Researcher: The target is FliS, a flagellar secretion chaperone from Paenibacillus. Our starting design is a 63-residue minibinder.

Target sequence: MMNLNQNKYMENSIRTASPTQLLIMLCDGAIRFCKLGMEAIKKKDYIEAGTYIGKVQNIINELVLTLDLKAPVSEGLLKLYDYLLHRLIESNIKKDIAIVEEVTQFLVELKETWMSAALVIRQGNTPGVQHV

Starting design: MDEDERELVRRVLKEIQDYVKRSGLFPSDGSVSIASKIFRIVFPPSDDKDDKARELIRDIFLE

In silico complex, binder last:
């Protein structure tokens, strides 16, 4: 839980967030719930784990619903989202932290990809010397 | 097997990552347009969707 000053800052950020920032915040939230779900599985609190896994699924379902289906990249992204949803179901059935960790890694990479794209838009440039 | 689906989605993610990296490697008006276009695809502006997203984010971070 954030403290009071962080809550005020976060509420202002949510209120003024662009659609791009909202997408990134949703990804961040899904990652947070994945981590909480993994901790719950580790503690063998399987009701709590199912709650967090369900919250991740809710976020991914929103990402599916928001997707513009007209572009070819959307078809691939739908397959990625569908894969994550199925793996989350499987992780909850098997109580398997490794599956949740796999989903977490995909979500982290997605978040980082969107952050990189957002930076390109804001700056019109990238830092040009580093290559990964 | 799940291995085929995992490989497909890993490739999809890699293609998206490469697309974004190429827009950053060519910092021109074209690069900004490409980056903007992908956001219009993956999270198009919509008052209804934006409000729902804000509600979810508040539930994540402000409780």
């Amino acid at each position: 839980m954030m403290n009071l000053n962080q809550n005020k800052y976060m509420e202002n950020s949510i209120r003024t967030a662009s659609p791009t920032q909202l997408l990134i915040m949703l990804c961040d939230g899904a990652i947070r719930f994945c981590k909480l779900g993994m901790e719950a599985i580790k503690k063998k609190d399987y009701i709590e784990a199912g709650t967090y896994i369900g919250k991740v699924q809710n976020i991914i379902n929103e990402l599916v619903l928001t997707l513009d289906l007209k572009a070819p990249v959307s078809e691939g992204l739908l397959k990625l989202y569908d894969y994550l949803l199925h793996r989350l179901i499987e992780s909850n059935i098997k109580k398997d932290i490794a599956i949740v960790e796999e989903v977490t890694q995909f979500l982290v990479e997605l978040k980082e990809t969107w952050m990189s794209a957002a930076l390109v838009i804001r700056q019109g440039n990238t830092p040009g010397v580093q290559h990964v | 097997m799940d291995e085929d689906e995992r490989e497909l989605v890993r490739r999809v993610l890699k293609e998206i990552q490469d697309y974004v990296k190429r827009s950053g490697l060519f910092p021109s008006d074209g690069s900004v347009s490409i980056a903007s276009k992908i956001f219009r695809i993956v999270f198009p502006p919509s008052d209804d969707k934006d409000d729902k997203a804000r509600e979810l984010i508040r539930d994540i971070f402000l409780e």

Where does it sit?

Modeller: Its three helices and a loop lie across a largely helical site. All structures and binding effects here come from calculation rather than experiment. Mutations are always in the binder, and the residues they contact are the target's.

Researcher: The first step changes lysine 49 to glutamate, arginine 54 to tyrosine and glutamate 63 to aspartate. What happens?

Modeller: Lys49 hydrogen-bonds to Thr66's backbone, Arg54 to the backbones of Ile14 and Ala17, and Glu63 grazes Met1. Predicted affinity is lower, with no reliable placement of the binder. Losing those hydrogen bonds may be responsible, but the mutations' effects cannot be separated.

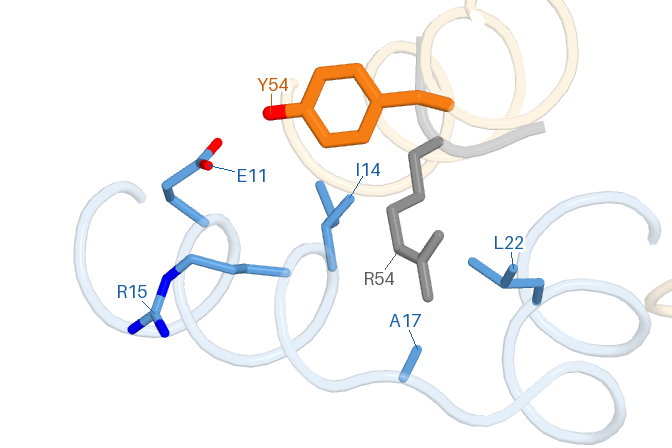
Arginine 54 to tyrosine, overlaid on the earlier pose near target Ile14 and Ala17, with the old side chain gray, the new orange and target residues blue. Only one of the repeated predictions is pictured each time, with dashes for its possible hydrogen bonds; the discussion ignores those that don't recur across predictions.

Researcher: What about isoleucine 16 to methionine?

Modeller: Ile16 rests against Leu77 and Trp114. Computed binding is essentially unchanged. Methionine reaches the same residues, so one hydrophobic side chain apparently substitutes for another.

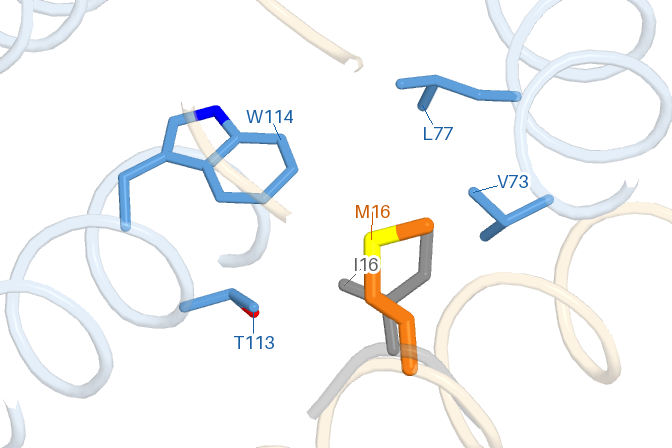
Isoleucine 16 to methionine, beside target Leu77 and Trp114.

Researcher: And proline 27 to glycine?

Modeller: This loop proline touches Asn125. The variant ranks about the same. Glycine makes no lasting contact, suggesting that the proline's contributes little.

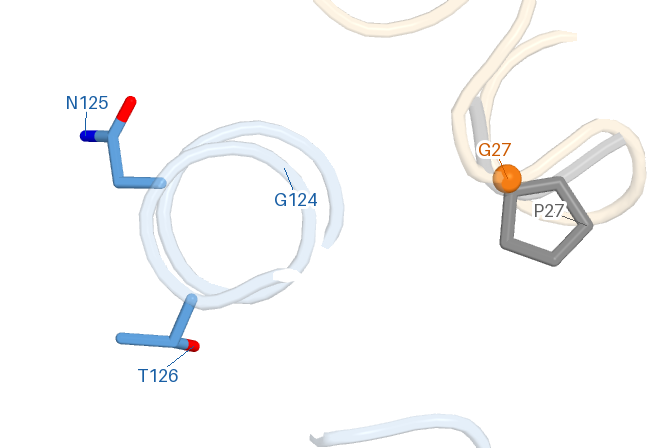
Proline 27 to glycine, near target Asn125.

Researcher: Suppose we change leucine 8 to lysine and isoleucine 60 to tryptophan.

Modeller: Leu8 meets Lys79, while Ile60 lies against Gly29, Phe33 and Ile59. Predicted affinity holds level. Lys8 loses its contact, and Trp60 adds Met25 and Leu26, so a loss and a gain might cancel.

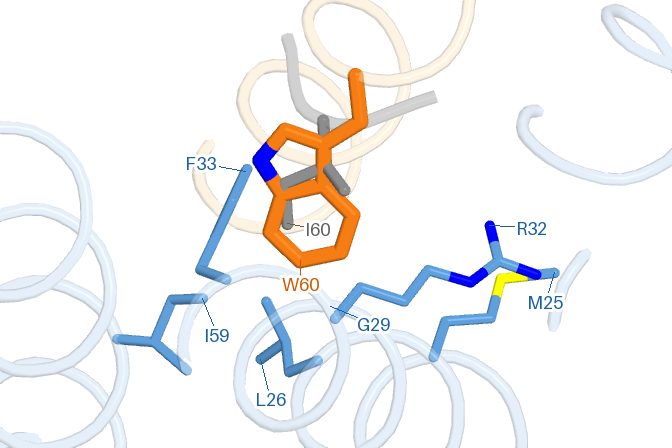
Isoleucine 60 to tryptophan, among target Met25, Leu26, Phe33 and Ile59.

Researcher: How does phenylalanine 39 to leucine fare?

Modeller: Phe39, in the second helix, contacts Thr20, Leu23, Trp114, Ala117, Ala118 and Ile121. Computed binding goes up, and this becomes the working design. Leucine gives up Leu23 and Ile121, while the binder's Val32 now reaches Ile121. Perhaps the smaller side chain lets the helix settle more comfortably.

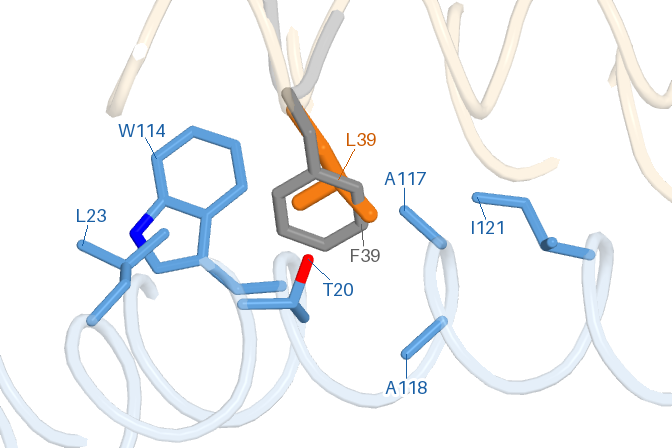
Phenylalanine 39 to leucine, among target Thr20, Trp114, Ala117 and Ala118.

Researcher: Next come leucine 13 to histidine and isoleucine 60 to histidine.

Modeller: Leu13 sits against Leu80, Phe106, Glu109 and Leu110, and Ile60 against Gly29, Phe33 and Ile59. The pair ranks far lower, and its position on the target is uncertain. Polar rings probably suit these greasy patches poorly, though either mutation could dominate.

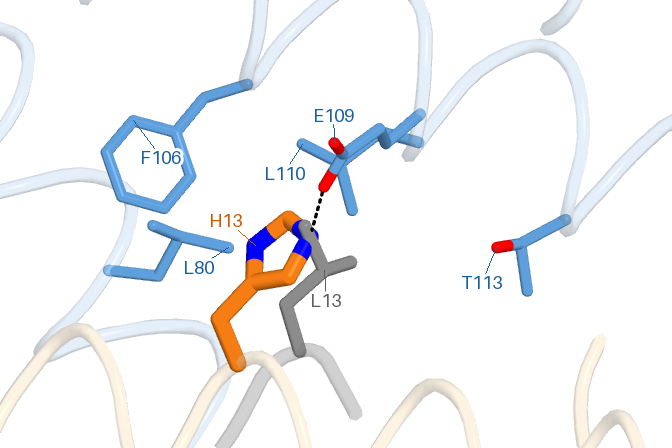
Leucine 13 to histidine, near target Leu80, Phe106 and Leu110.

Researcher: What of aspartate 2 to glutamate, glutamate 5 to alanine and phenylalanine 43 to leucine?

Modeller: Asp2 has no stable partner, and Glu5 touches Tyr83. Phe43 reaches from a loop to Pro19, Leu22, Leu23, Leu26 and Thr66. Predicted affinity is much lower, with no trustworthy arrangement. Phe43 is the most embedded, making it the suspect, but this step cannot establish that.

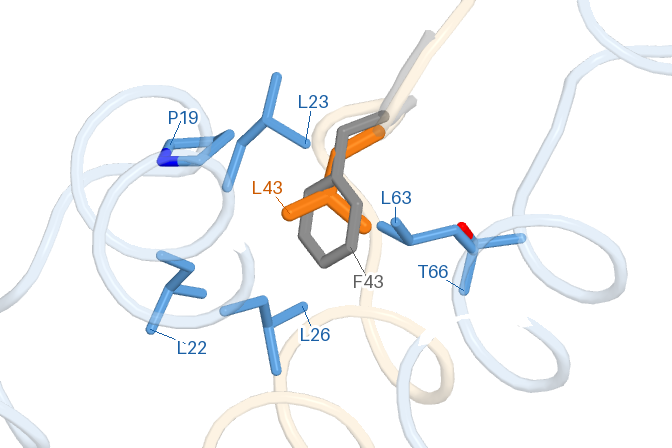
Phenylalanine 43 to leucine, among target Pro19, Leu22, Leu23 and Leu26.

Researcher: And isoleucine 16 to asparagine with phenylalanine 61 to isoleucine?

Modeller: Ile16 now contacts Val73, Leu77 and Trp114, while Phe61 meets Met10, Asp28 and Arg32. Computed binding goes down sharply, and no dependable pose emerges. Burying a polar amide at 16 could be costly, although the lost ring may also matter.

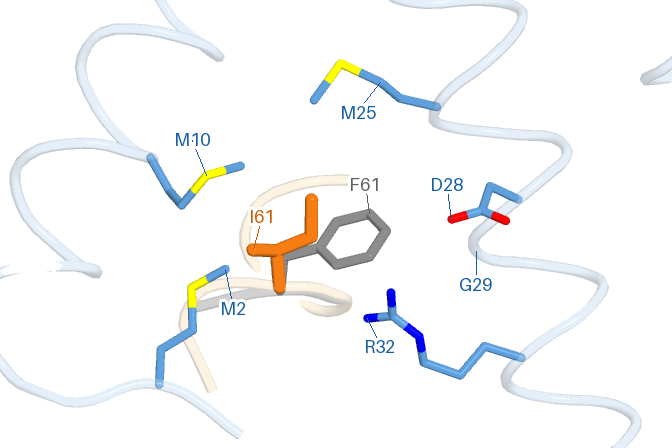
Phenylalanine 61 to isoleucine, near target Met10, Asp28 and Arg32.

Researcher: What does phenylalanine 43 to leucine do alone?

Modeller: The ring occupies the pocket around Pro19, Leu22, Leu23 and Leu26. Without it the design ranks far lower and cannot be placed with confidence. This mutation suffices for a large loss, probably because leucine underfills the pocket.

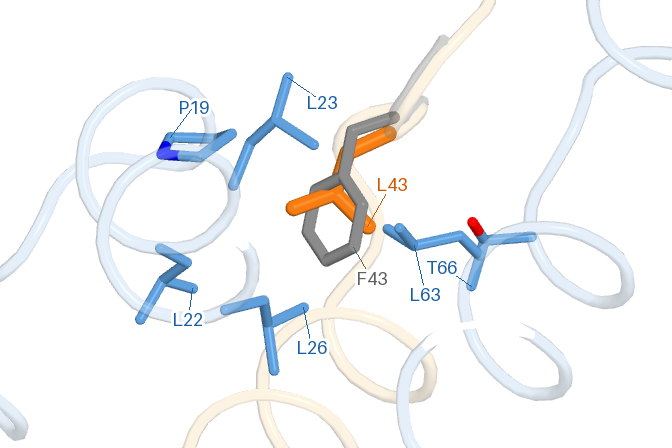
Phenylalanine 43 to leucine, with target Leu22, Leu26, Leu63 and Thr66.

Researcher: How about glycine 24 to leucine?

Modeller: Gly24, in the first helix, only brushes Val120. Predicted affinity is higher, so the working design takes the mutation. Leucine reaches Ser116, Leu119 and Val120, likely covering hydrophobic surface that glycine leaves bare. It also favors a helix more than glycine does.

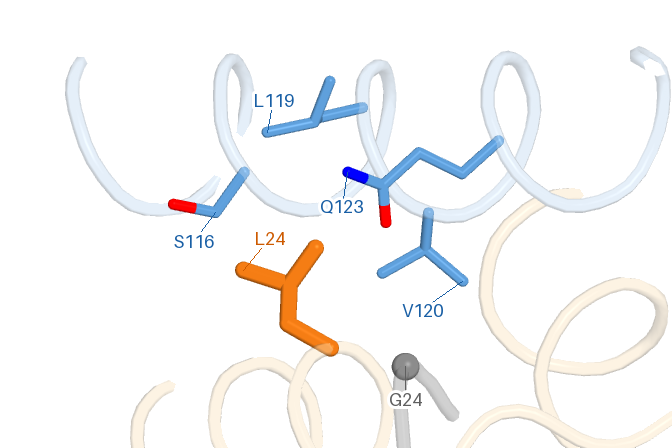
Glycine 24 to leucine, beside target Ser116, Leu119 and Val120.

Researcher: And isoleucine 16 to leucine?

Modeller: In this working design Ile16 leans on Leu77. The ranking hardly moves. Leucine contacts Thr113 and Trp114 instead, apparently an even trade.

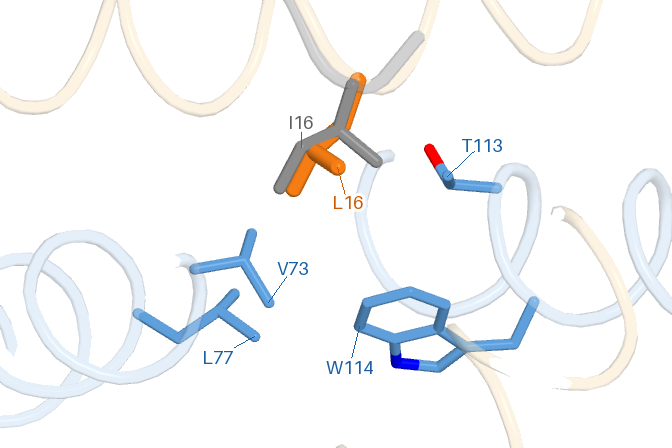
Isoleucine 16 to leucine, near target Leu77, Thr113 and Trp114.

Researcher: Take serine 23 to leucine together with isoleucine 41 to threonine.

Modeller: Ser23 touches Val120. Ile41 meets Ala71 and Val73, and its backbone hydrogen-bonds to Asp68's. Computed binding goes up, and both mutations are carried forward. Each new residue keeps the same partners, so the contacts leave the gain unexplained. Leucine may suit Val120 better, but neither mutation is isolated.

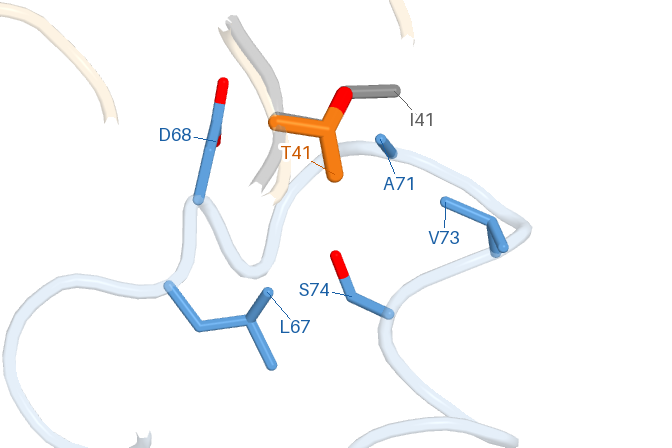
Isoleucine 41 to threonine, beside target Asp68, Ala71 and Val73.

Researcher: What does phenylalanine 43 to leucine do in this background?

Modeller: Phe43 still contacts Pro19, Leu22, Leu23, Leu26 and Thr66. The variant ranks lower, though the drop is smaller than before. Leucine touches Pro19, Thr20 and Leu23 but loses Leu22, Leu26 and Thr66, consistent with an underfilled pocket.

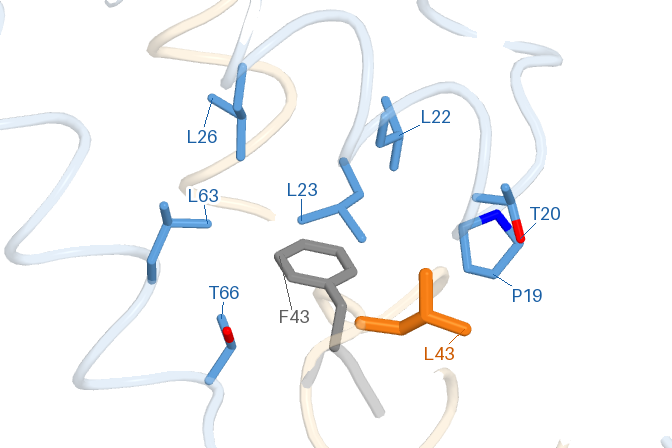
Phenylalanine 43 to leucine, among target Pro19, Thr20, Leu23 and Leu26.

Researcher: And glutamate 5 to tyrosine?

Modeller: Glu5 touches Tyr83 and lies near the similarly charged Asp82. Predicted affinity stays about the same. Tyrosine keeps Tyr83 and hydrogen-bonds to Asp82 and Lys79's backbone. Such bonds may merely replace ones to water.

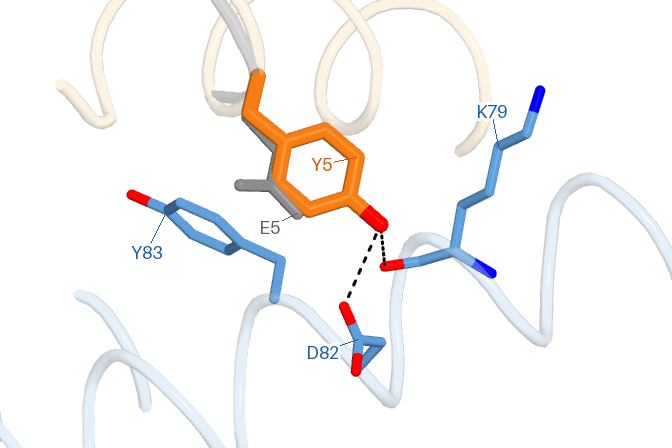
Glutamate 5 to tyrosine, near target Lys79, Asp82 and Tyr83.

Researcher: What about threonine 41 to methionine with phenylalanine 61 to glutamine?

Modeller: Thr41 has the backbone bond to Asp68 and touches Ala71 and Val73, while Phe61 meets Met10, Met25 and Arg32. Computed binding shows no real change. Met41 preserves its partners, and Gln61 keeps only Met10. The ring seems dispensable, unless methionine compensates.

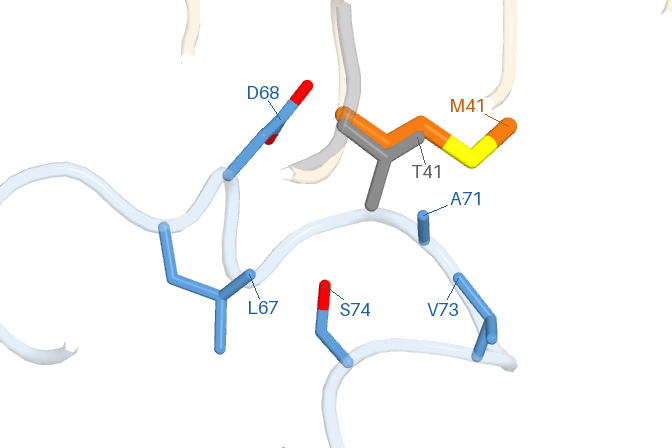
Threonine 41 to methionine, beside target Asp68, Ala71 and Val73.

Researcher: How does alanine 35 to lysine come out?

Modeller: Ala35 nestles against Ala117, Val120 and Ile121. Predicted affinity is far lower, and the binder finds no convincing position. A long, charged side chain probably cannot fit this tight hydrophobic spot.

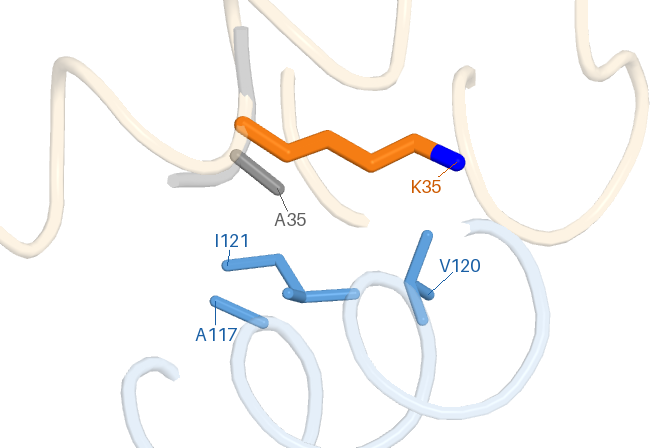
Alanine 35 to lysine, facing target Ala117, Val120 and Ile121.

Researcher: And glutamine 17 to lysine, serine 31 to alanine and isoleucine 38 to leucine?

Modeller: Gln17 hydrogen-bonds to Glu109, Ser31 skims Val120, and Ile38 touches Trp114. The variant ranks higher and becomes the working design. Lys17 forms a salt bridge with Glu109 and touches Thr113, Leu38 adds Val73, and Ala31 stays marginal. Charge pairing and extra packing could both help, but the credit cannot be divided.

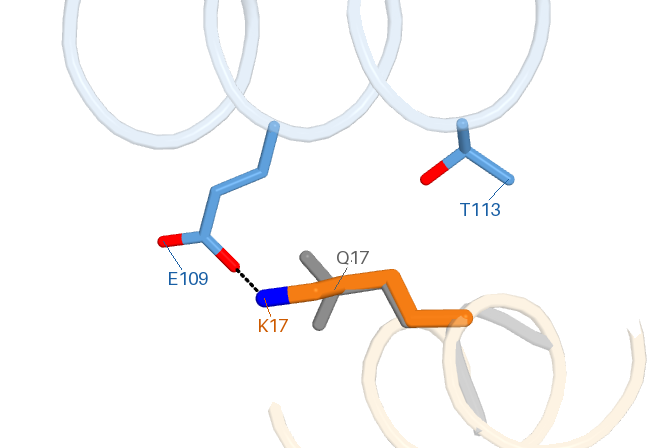
Glutamine 17 to lysine, beside target Glu109 and Thr113.

Researcher: Which design is best overall?

Modeller: That one, which ranks far higher than the start and has a confidently predicted interface. It carries Lys17, Leu23, Leu24, Ala31, Leu38, Leu39 and Thr41.

Final design: MDEDERELVRRVLKEIKDYVKRLLLFPSDGAVSIASKLLRTVFPPSDDKDDKARELIRDIFLE

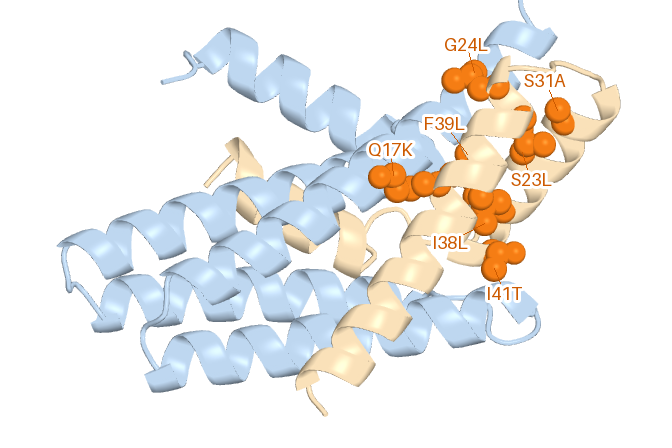
The final complex, with the target pale blue, the binder pale orange and side chains that differ from the start as orange spheres.

Researcher: So what does this target want from a binder?

Modeller: The predictions favor hydrophobic side chains sized to their pockets. On the binder, that means phenylalanine at 43, leucine rather than phenylalanine at 39, small alanine at 35, and leucine at 24 against the target's Leu119 and Val120. Position 16 accepts isoleucine, leucine or methionine, while 5 and 27 look permissive.

With less certainty, since the mutations come in groups, they favor hydrophobic residues at 13, 23, 38 and 60, lysine at 17 facing the target's Glu109, and arginine at 54 for its hydrogen bonds to the target's backbone. They argue against shrinking the binder's Phe43, putting a long charged residue at 35 and, more tentatively, placing polar side chains at 13, 16 or 60.